User: The target is DNA-directed RNA polymerase specialized sigma subunit, sigma24-like protein.

Target sequence: MSLETEFLQQIEKHKGVIFKISKMYMDNKNDQEDLFQEIIYQAWKSYPSFQGKSLFSTWLYRVALNTSIVFLRSDKKKINTSDIELSTINKRVENNDVEQQQLELMYKAIQKLGAIDKALIFYYLEDYSGKEIAAQMGITEVNVRVKLTRAKQKLKTLINELITQQ

Starting antibody Fv, numbered sequentially along each chain: VH: QVQLVQSGAEVKKPGSSVKVSCKASGYTFTSYRISWVRQAPGQGLEYLGIINPFFGNINYNEKFKGRVTITADKSTSTAYMELSSLRSEDTAVYYCARGGNLYYPYYGGLDVWGQGTMVTVSS VL: DVVMTQSPLSLPVTLGQPASISCRSSQSLVDDKGFTQLYWFQQRPGQSPRRLIYKVSNRDSGVPDRFSGSGSGTDFTLKISRVEAEDVGVYYCMQGVQFPYTFGQGTKLEIK

This is the structural model for those sequences.
């Protein structure tokens, strides 16, 4: 099995999480698709040096979050302009339940956070410990505790603002 | 074997609508975009739009000014194109074709084509 | 929209002789990753189009090696080193850099 085939099989297993990260960082589907493809490209470039020292998923999440932060800062974001967001009125929403609506509100609130706060919230929601988050982000456990507390409070405030705007 | 199979030929009156289906098999449907391209008799090829079944985003050619609607059903691996307010100049063969792989940007689109669906618009 | 211009539009060729089809774009087809998004298709009489060449010079699987693509920027060429009877049909170039993606007018290849 070629290195490329092995890599693509792993990506297929984890595309749902890459999709989730893309939705956290971008507010329209075309930008989300662009970020998704950029994450896979950057992961592929780094894959030959991935040595299996961690789970593939743990390595991939780090690549994905770092790529997302850089992508927000780069001129590539400026290229994705107004004319290709074609979520039409005629597109039917397949899920009308309350849980799906709450999930979409949460994504909208996360999208308003700064890039570092998004990463902290992602790891928190994936049940990473403060020690693990500190290692992944290259900051102290004390800094994780303080920053995550602030990020959760910002998220709470943003969710409440979105609910009152309904 | 990778295959796109389209619905059969249609004869329509001006002002009506047509919906063409494109059933995919032999590959992971959500790993590729689906494009719609048409060809009027004796004419060249014209792009209508492209859908990403995984993200659900769609890009439409503005020439059709909201007359075209493209959808995909992941559960049946089928893409659909609906063209409304039909005119005689919409008489054409309508093709679906597989777009580029979402994981593999080095392989360009339109590598597999459906057999085509003739749509004739006449009174 | 990017305009794709093919020449010639009609190409009668003697069996076994070379054929060359030119395609010119109204703007560069190089994308933000440095790849040139130029494609060639063949449409035999009564059939769907078939992709021959992707990204200027890459031949698809099952395409004979007598077909080759070249070019850069805005000027591209499809060559058939020795035309065979099965090569009769219409050839299209297409750009994949800016949506809507656009095709050339087509070049009808016929045997003299």
């Amino acid at each position: 099995m070629s290195l490329e085939t092995e890599f693509l099989q792993q990506i297929e297993k984890h595309k749902g999480v890459i999709f989730k990260i893309s939705k956290m960082y971008m507010d329209n589907k075309n930008d989300q698709e662009d970020l998704f493809q950029e994450i896979i490209y950057q992961a592929w470039k780094s894959y030959p040096s991935f040595q299996g020292k961690s789970l593939f998923s743990t390595w991939l999440y780090r690549v994905a979050l770092n790529t997302s932060i850089v992508f927000l800062r780069s001129d590539k974001k400026k290229i994705n302009t107004s004319d290709i967001e074609l979520s039409t009125i005629n597109k039917r929403v397949e899920n009308n339940d309350v849980e799906q609506q709450q999930l979409e509100l949460m994504y909208k609130a996360i999208q308003k956070l700064g890039a570092i706060d998004k990463a902290l919230i992602f790891y928190y929601l994936e049940d990473y410990s403060g020690k693990e988050i500190a290692a992944q982000m290259g900051i102290t456990e004390v800094n994780v505790r303080v920053k995550l507390t602030r990020a959760k409070q910002k998220l709470k405030t943003l969710i409440n603002e979105l609910i009152t705007q309904q | 074997q990778v295959q796109l199979v389209q619905s059969g030929a249609e004869v329509k009156k001006p002002g009506s609508s047509v919906k063409v289906s494109c059933k995919a098999s032999g590959y992971t449907f959500t790993s590729y975009r689906i494009s719609w391209v048409r060809q009027a008799p004796g004419q060249g090829l014209e792009y209508l739009g492209i859908i990403n079944p995984f993200f659900g985003n769609i890009n439409y050619n503005e020439k059709f000014k909201g007359r075209v609607t493209i959808t995909a059903d992941k559960s049946t691996s089928t893409a659909y194109m609906e063209l409304s307010s039909l005119r005689s100049e919409d008489t054409a063969v309508y093709y679906c074709a597989r777009g580029g792989n979402l994981y593999y940007p080095y392989y360009g689109g339109l590598d597999v084509w459906g057999q085509g669906t003739m749509v004739t618009v006449s009174s | 929209d990017v305009v794709m211009t093919q020449s010639p539009l009609s190409l009668p060729v003697t069996l076994g002789q070379p054929a060359s089809i030119s395609c010119r774009s109204s703007q560069s087809l190089v994308d933000d990753k440095g790849f040139t998004q130029l494609y060639w298709f063949q449409q035999r009489p009564g059939q769907s189009p078939r992709r021959l060449i992707y990204k200027v010079s890459n031949r698809d699987s099952g395409v004979p090696d007598r077909f080759s693509g070249s070019g850069s920027g805005t000027d591209f060429t499809l060559k058939i080193s020795r035309v065979e009877a099965e090569d009769v049909g219409v050839y299209y170039c297409m750009q994949g850099v800016q949506f809507p993606y656009t095709f050339g007018q087509g070049t009808k290849l016929e045997i003299k």

Model: All structures and binding outcomes here are computed predictions rather than measurements.

User: The first step swaps light-chain Lys33 to Tyr. What happens?

Model: This is predicted to weaken binding greatly. Light-chain Lys33, in CDR-L1, forms a salt bridge with the target's Glu38. Tyrosine has no positive charge to offer that carboxylate, which may explain the loss, though the variant cannot be placed reliably on the target. The starting design remains the template, the best design so far and the base for the next swap.

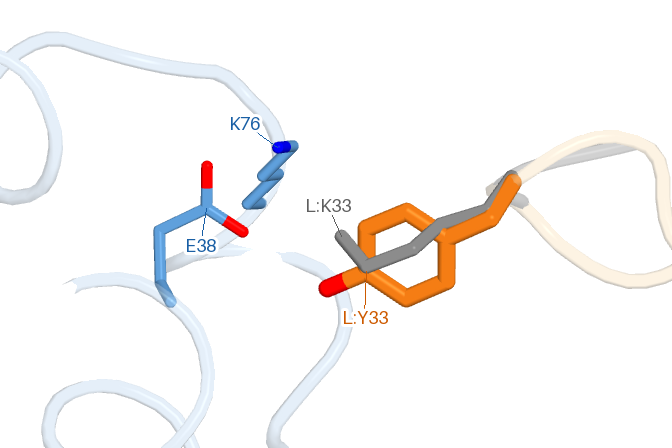
Light-chain Lys33 to Tyr, laid onto the earlier pose, with the old side chain gray, the new one orange and target Glu38 and Lys76 blue. These views use one predicted model apiece and draw its polar contacts as dashes; the discussion ignores those that don't recur across predictions.

User: What about heavy-chain Phe55 to Ser?

Model: Binding is predicted to weaken, so the template stays. This CDR-H2 phenylalanine rests against the target's Phe19, Gln32, Glu33 and Phe36. A small, polar serine probably cannot cover that partly aromatic surface, although the variant's pose is too uncertain to show its contacts.

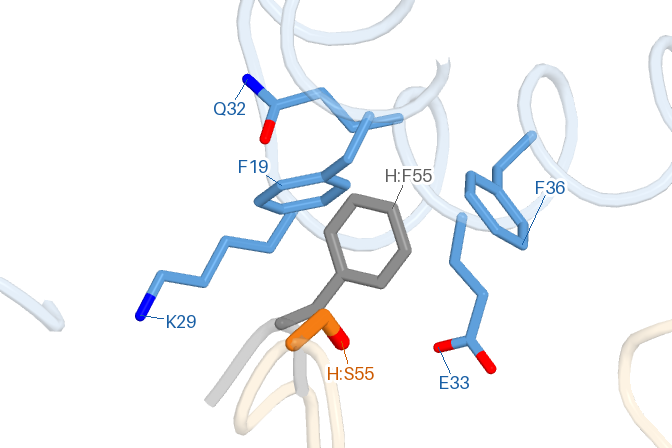
Heavy-chain Phe55 to Ser, with target Phe19, Lys29, Gln32, Glu33 and Phe36.

User: And heavy-chain Asn57 to Lys?

Model: That swap is also predicted to weaken binding, and it is dropped. The asparagine, in CDR-H2, lies against target Lys29 and hydrogen-bonds to Asn30 and Glu33. Lysine might seem a natural partner for the glutamate, but no dependable pose emerges. The short, neutral amide may fit this spot better than a long, charged chain.

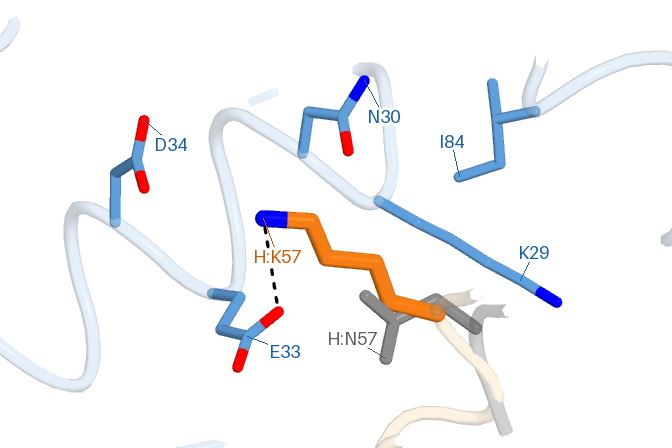
Heavy-chain Asn57 to Lys, with target Lys29, Asn30, Glu33, Asp34 and Ile84.

User: The next step combines heavy-chain Gly56 to Asp and Tyr104 to Phe. How does it fare?

Model: Together they are predicted to strengthen binding, and both enter the template. In CDR-H2, Gly56 only grazes target Lys29, whereas Asp56 makes a backbone hydrogen bond with it and brings a complementary charge nearby. In CDR-H3, Tyr104 lies against target Glu4 and Leu8. Phe104 keeps those contacts and adds Phe7 and Trp44, perhaps because a ring without a hydroxyl settles more easily among nonpolar neighbours.

Elsewhere, heavy-chain Leu102 gains a backbone hydrogen bond with target Gln37, and heavy-chain Tyr103 now meets target Leu8. Since the swaps arrive together, neither can take the credit alone.

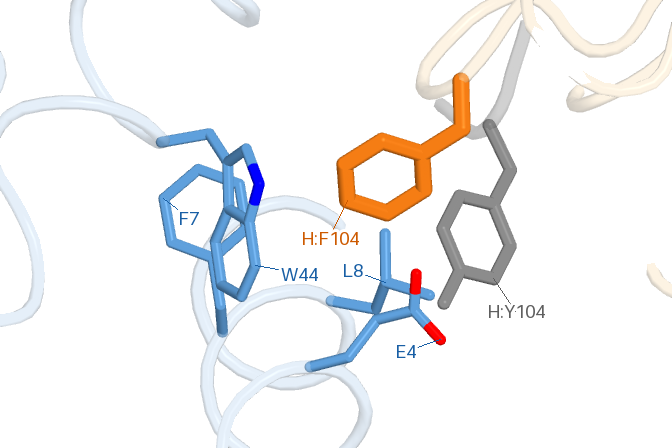
Heavy-chain Tyr104 to Phe, with target Glu4, Phe7, Leu8 and Trp44.

User: What does heavy-chain Ile58 to Leu do?

Model: It is predicted to weaken binding relative to the new template, so isoleucine stays. Neither residue keeps a consistent contact with the target from this CDR-H2 position, and the contacts do not explain the result.

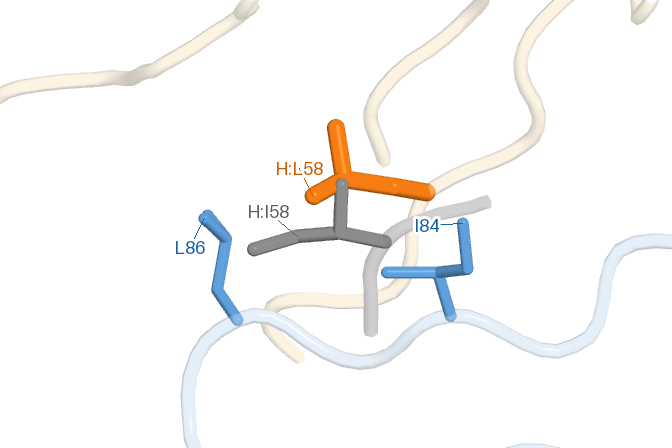
Heavy-chain Ile58 to Leu, with target Ile84 and Leu86.

User: How about heavy-chain Asn57 to Arg?

Model: Predicted binding weakens sharply, and the template is unchanged. The asparagine's hydrogen bonds to target Asn30 and Glu33 are again at stake, and the arginine variant has no trustworthy pose. As with lysine, a long positive side chain may be hard to accommodate beside the target's own Lys29.

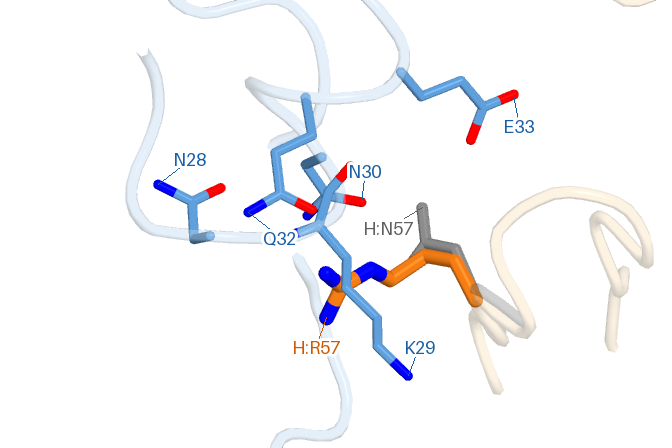
Heavy-chain Asn57 to Arg, laid onto the earlier pose, with target Asn28, Lys29, Asn30, Gln32 and Glu33.

User: What follows from light-chain Gln37 to Tyr?

Model: The swap is predicted to strengthen binding and joins the template. Neither side chain at this CDR-L1 position touches the target consistently, so the effect is probably indirect. Light-chain Phe35 comes to rest on target Tyr41, and heavy-chain Ser31 gains a hydrogen bond to target Lys15, while heavy-chain Arg33 loses its hydrogen bond to target Gln37. The larger ring may adjust how the neighbouring loops sit.

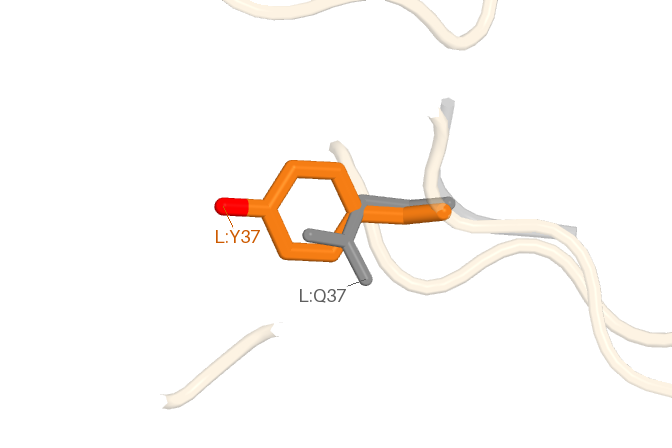
Light-chain Gln37 to Tyr, with the old binder laid onto the new pose and no target residue near enough to draw.

User: Suppose heavy-chain Asp56 to Gly comes together with heavy-chain Asn57 to Arg?

Model: The pair is predicted to weaken binding, and neither swap is kept. The pose shifts. Gly56 lacks the aspartate's backbone hydrogen bond with target Lys29 and just brushes target Ile89. Arg57 forms a salt bridge with target Glu33 and still leans on Asn30, but loses the hydrogen bond to Asn30 and the contact with Lys29. Heavy-chain Tyr103 also gains packing against target Glu12.

The new contacts apparently do not make up for those lost, though this step cannot divide the cost between the swaps.

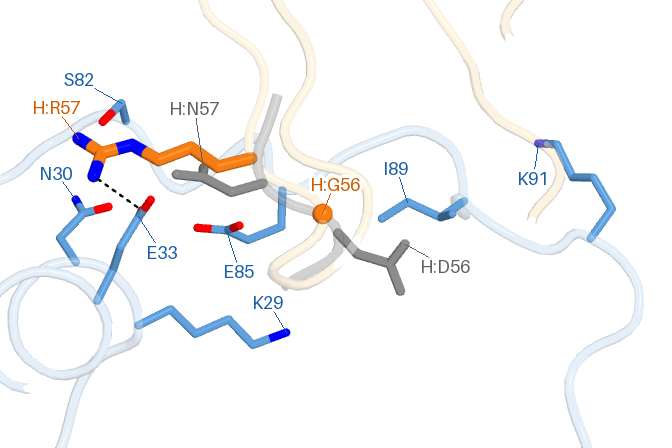
Heavy-chain Asp56 to Gly and Asn57 to Arg, with target residues including Lys29, Asn30, Glu33 and Ile89.

User: What about heavy-chain Tyr107 to Phe?

Model: Predicted binding is about the same, and the template keeps tyrosine. Removing the hydroxyl from this CDR-H3 residue reduces a hydrogen bond with target Glu4 to a glancing touch. Heavy-chain Phe104 trades target Glu4 for Ile40, and heavy-chain Ser31 loses its hydrogen bonds to target Glu12 and Lys15. Those bonds seem to add little, or the new packing offsets them.

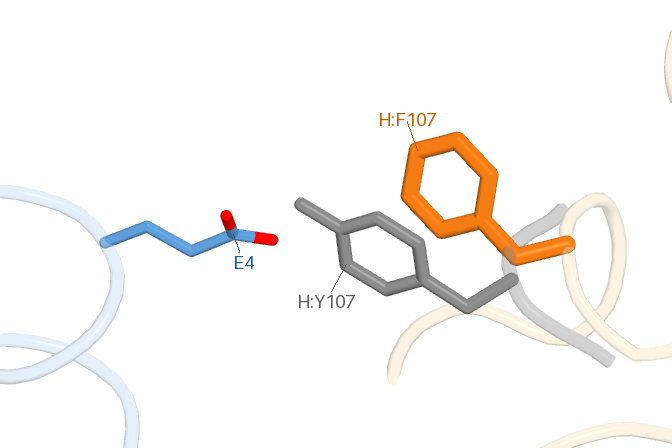
Heavy-chain Tyr107 to Phe, with target Glu4.

User: And heavy-chain Tyr103 to Leu?

Model: This is predicted to weaken binding by a wide margin, so tyrosine stays. From CDR-H3, it nestles against target Leu8, Ile11, Lys15, Phe36 and Ile40 and hydrogen-bonds to Glu12. Leucine keeps the hydrophobic partners but loses Lys15 and Glu12. The site appears to need tyrosine's reach and polar tip as well as its nonpolar surface.

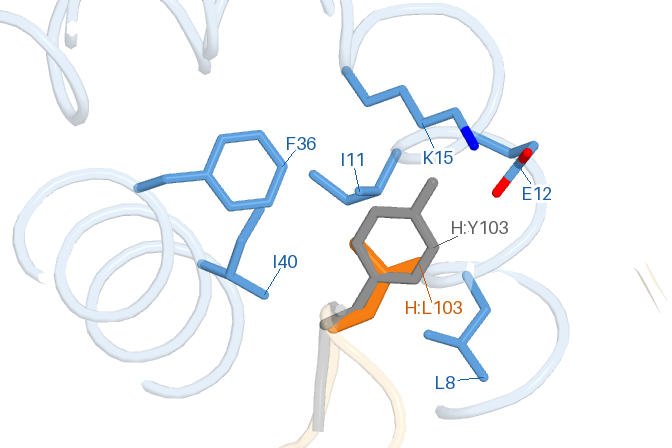
Heavy-chain Tyr103 to Leu, with target Leu8, Ile11, Glu12, Lys15, Phe36 and Ile40.

User: How does light-chain Lys33 to Ile compare with the template?

Model: It is predicted to weaken binding severely and is set aside. In the template, the lysine pairs with target Glu38 and also lies along Tyr41. Isoleucine is shorter and uncharged, and its variant cannot be positioned with confidence. Taken with the tyrosine result at this position, that suggests the salt bridge matters and nonpolar bulk cannot replace it.

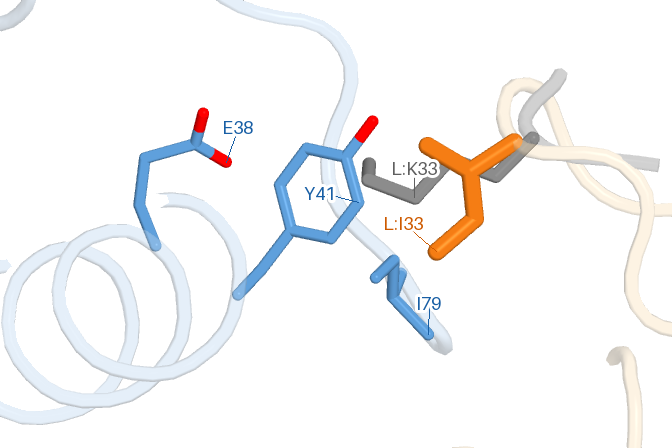
Light-chain Lys33 to Ile, with target Glu38, Tyr41 and Ile79.

User: What happens with heavy-chain Tyr106 to Arg?

Model: Binding is predicted to hold roughly steady, and the template stays as it is. This CDR-H3 tyrosine only skims target Glu4 and Trp44, and arginine makes similarly faint contact with Tyr41. Such a peripheral role may explain the tolerance. Hydrogen bonds from heavy-chain Thr30 to target Lys15, and from heavy-chain Ser31 to target Glu12 and Lys15, disappear without evident cost.

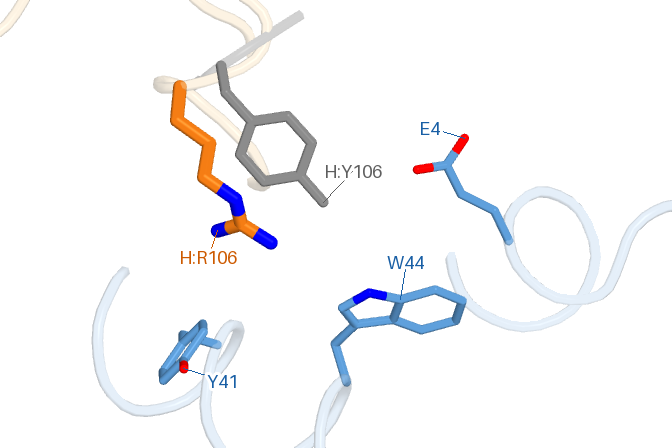
Heavy-chain Tyr106 to Arg, with target Glu4, Tyr41 and Trp44.

User: And heavy-chain Asn52 to Gln?

Model: This swap is predicted to strengthen binding, and it is carried forward. The CDR-H2 asparagine both touches target Glu33 and hydrogen-bonds to it, while glutamine keeps only the packing. Heavy-chain Asn59 gains a hydrogen bond to target Asn30, and the same heavy-chain Thr30 and Ser31 bonds are lost as in the previous step. The longer amide may let the loop settle differently, but the contacts give no clear explanation.

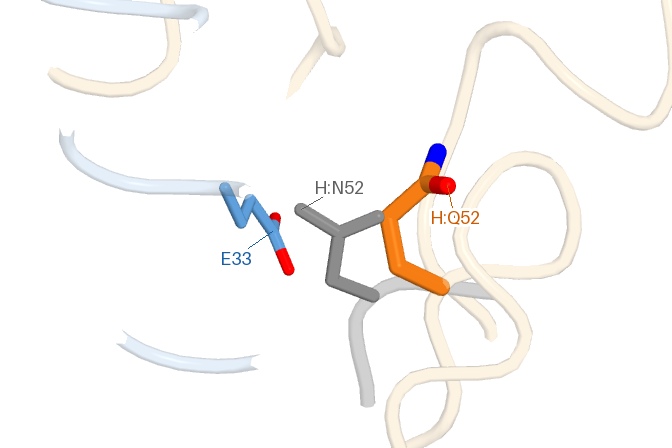
Heavy-chain Asn52 to Gln, with target Glu33.

User: What about heavy-chain Ile58 to Tyr with heavy-chain Asn59 to Ser?

Model: These CDR-H2 swaps are predicted to weaken binding, so the template takes neither. Unlike isoleucine, Tyr58 engages the target, resting against Asn90 and Arg92 and making a backbone hydrogen bond with Asn90. Ser59 gives up the asparagine's hydrogen bond to target Asn30 and scarcely reaches Asn90. That lost bond may matter, but leucine alone at heavy-chain position 58 is also unfavorable, so either swap could be responsible.

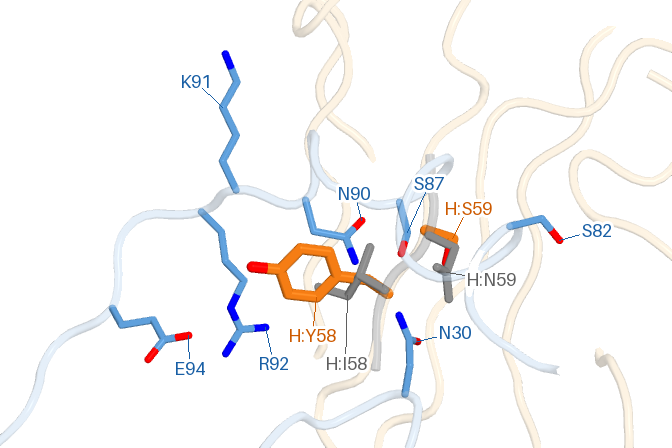
Heavy-chain Ile58 to Tyr and Asn59 to Ser, with target residues including Asn30, Asn90 and Arg92.

User: Which design is best overall?

Model: It is the template carrying heavy-chain Asn52 to Gln, Gly56 to Asp and Tyr104 to Phe, plus light-chain Gln37 to Tyr. Together these are predicted to strengthen binding greatly over the start, with moderate confidence in the modelled interface.

Its sequence: VH: QVQLVQSGAEVKKPGSSVKVSCKASGYTFTSYRISWVRQAPGQGLEYLGIIQPFFDNINYNEKFKGRVTITADKSTSTAYMELSSLRSEDTAVYYCARGGNLYFPYYGGLDVWGQGTMVTVSS VL: DVVMTQSPLSLPVTLGQPASISCRSSQSLVDDKGFTYLYWFQQRPGQSPRRLIYKVSNRDSGVPDRFSGSGSGTDFTLKISRVEAEDVGVYYCMQGVQFPYTFGQGTKLEIK

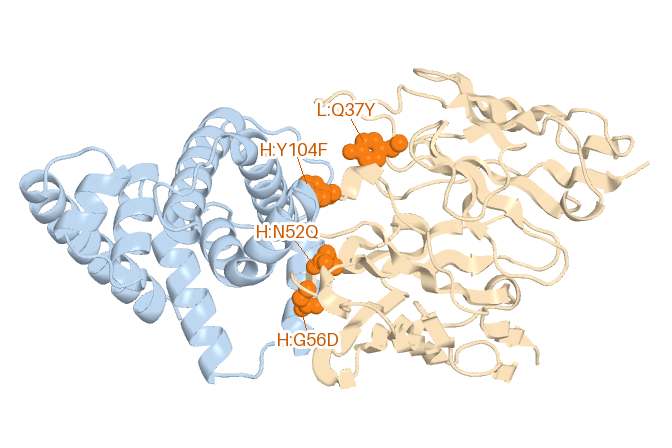
The whole final complex, with the target pale blue, the binder pale orange and side chains that differ from the start as orange spheres.

User: What does this target want from a binder?

Model: The predictions favor aromatic rings against the nonpolar surface of its helices. Heavy-chain Phe54 and Phe55 cover target Phe19 and Phe36, and heavy-chain Tyr103 spans the patch around target Ile11 and Ile40 while bonding to Glu12. Heavy-chain Phe104 reaches target Phe7 and Trp44, though its benefit is seen only alongside heavy-chain Asp56.

Around those rings, they favor matched charges and neutral amides. Light-chain Lys33 against target Glu38 is the best-supported charge pair. The final model also pairs heavy-chain Arg33 with target Glu33, and heavy-chain Asp56 with target Lys29. Near target Asn30 and Glu33, the preferred residues are heavy-chain Gln52 and Asn57, and possibly Asn59. Heavy-chain Ile58 and light-chain Tyr37 are favored without lasting target contact, while heavy-chain positions 106 and 107 tolerate the swaps tried.

The predictions argue against removing the charge at light-chain position 33, replacing the rings at heavy-chain positions 55 and 103 with smaller side chains, or placing a long positive residue at heavy-chain position 57, even with a glutamate within reach.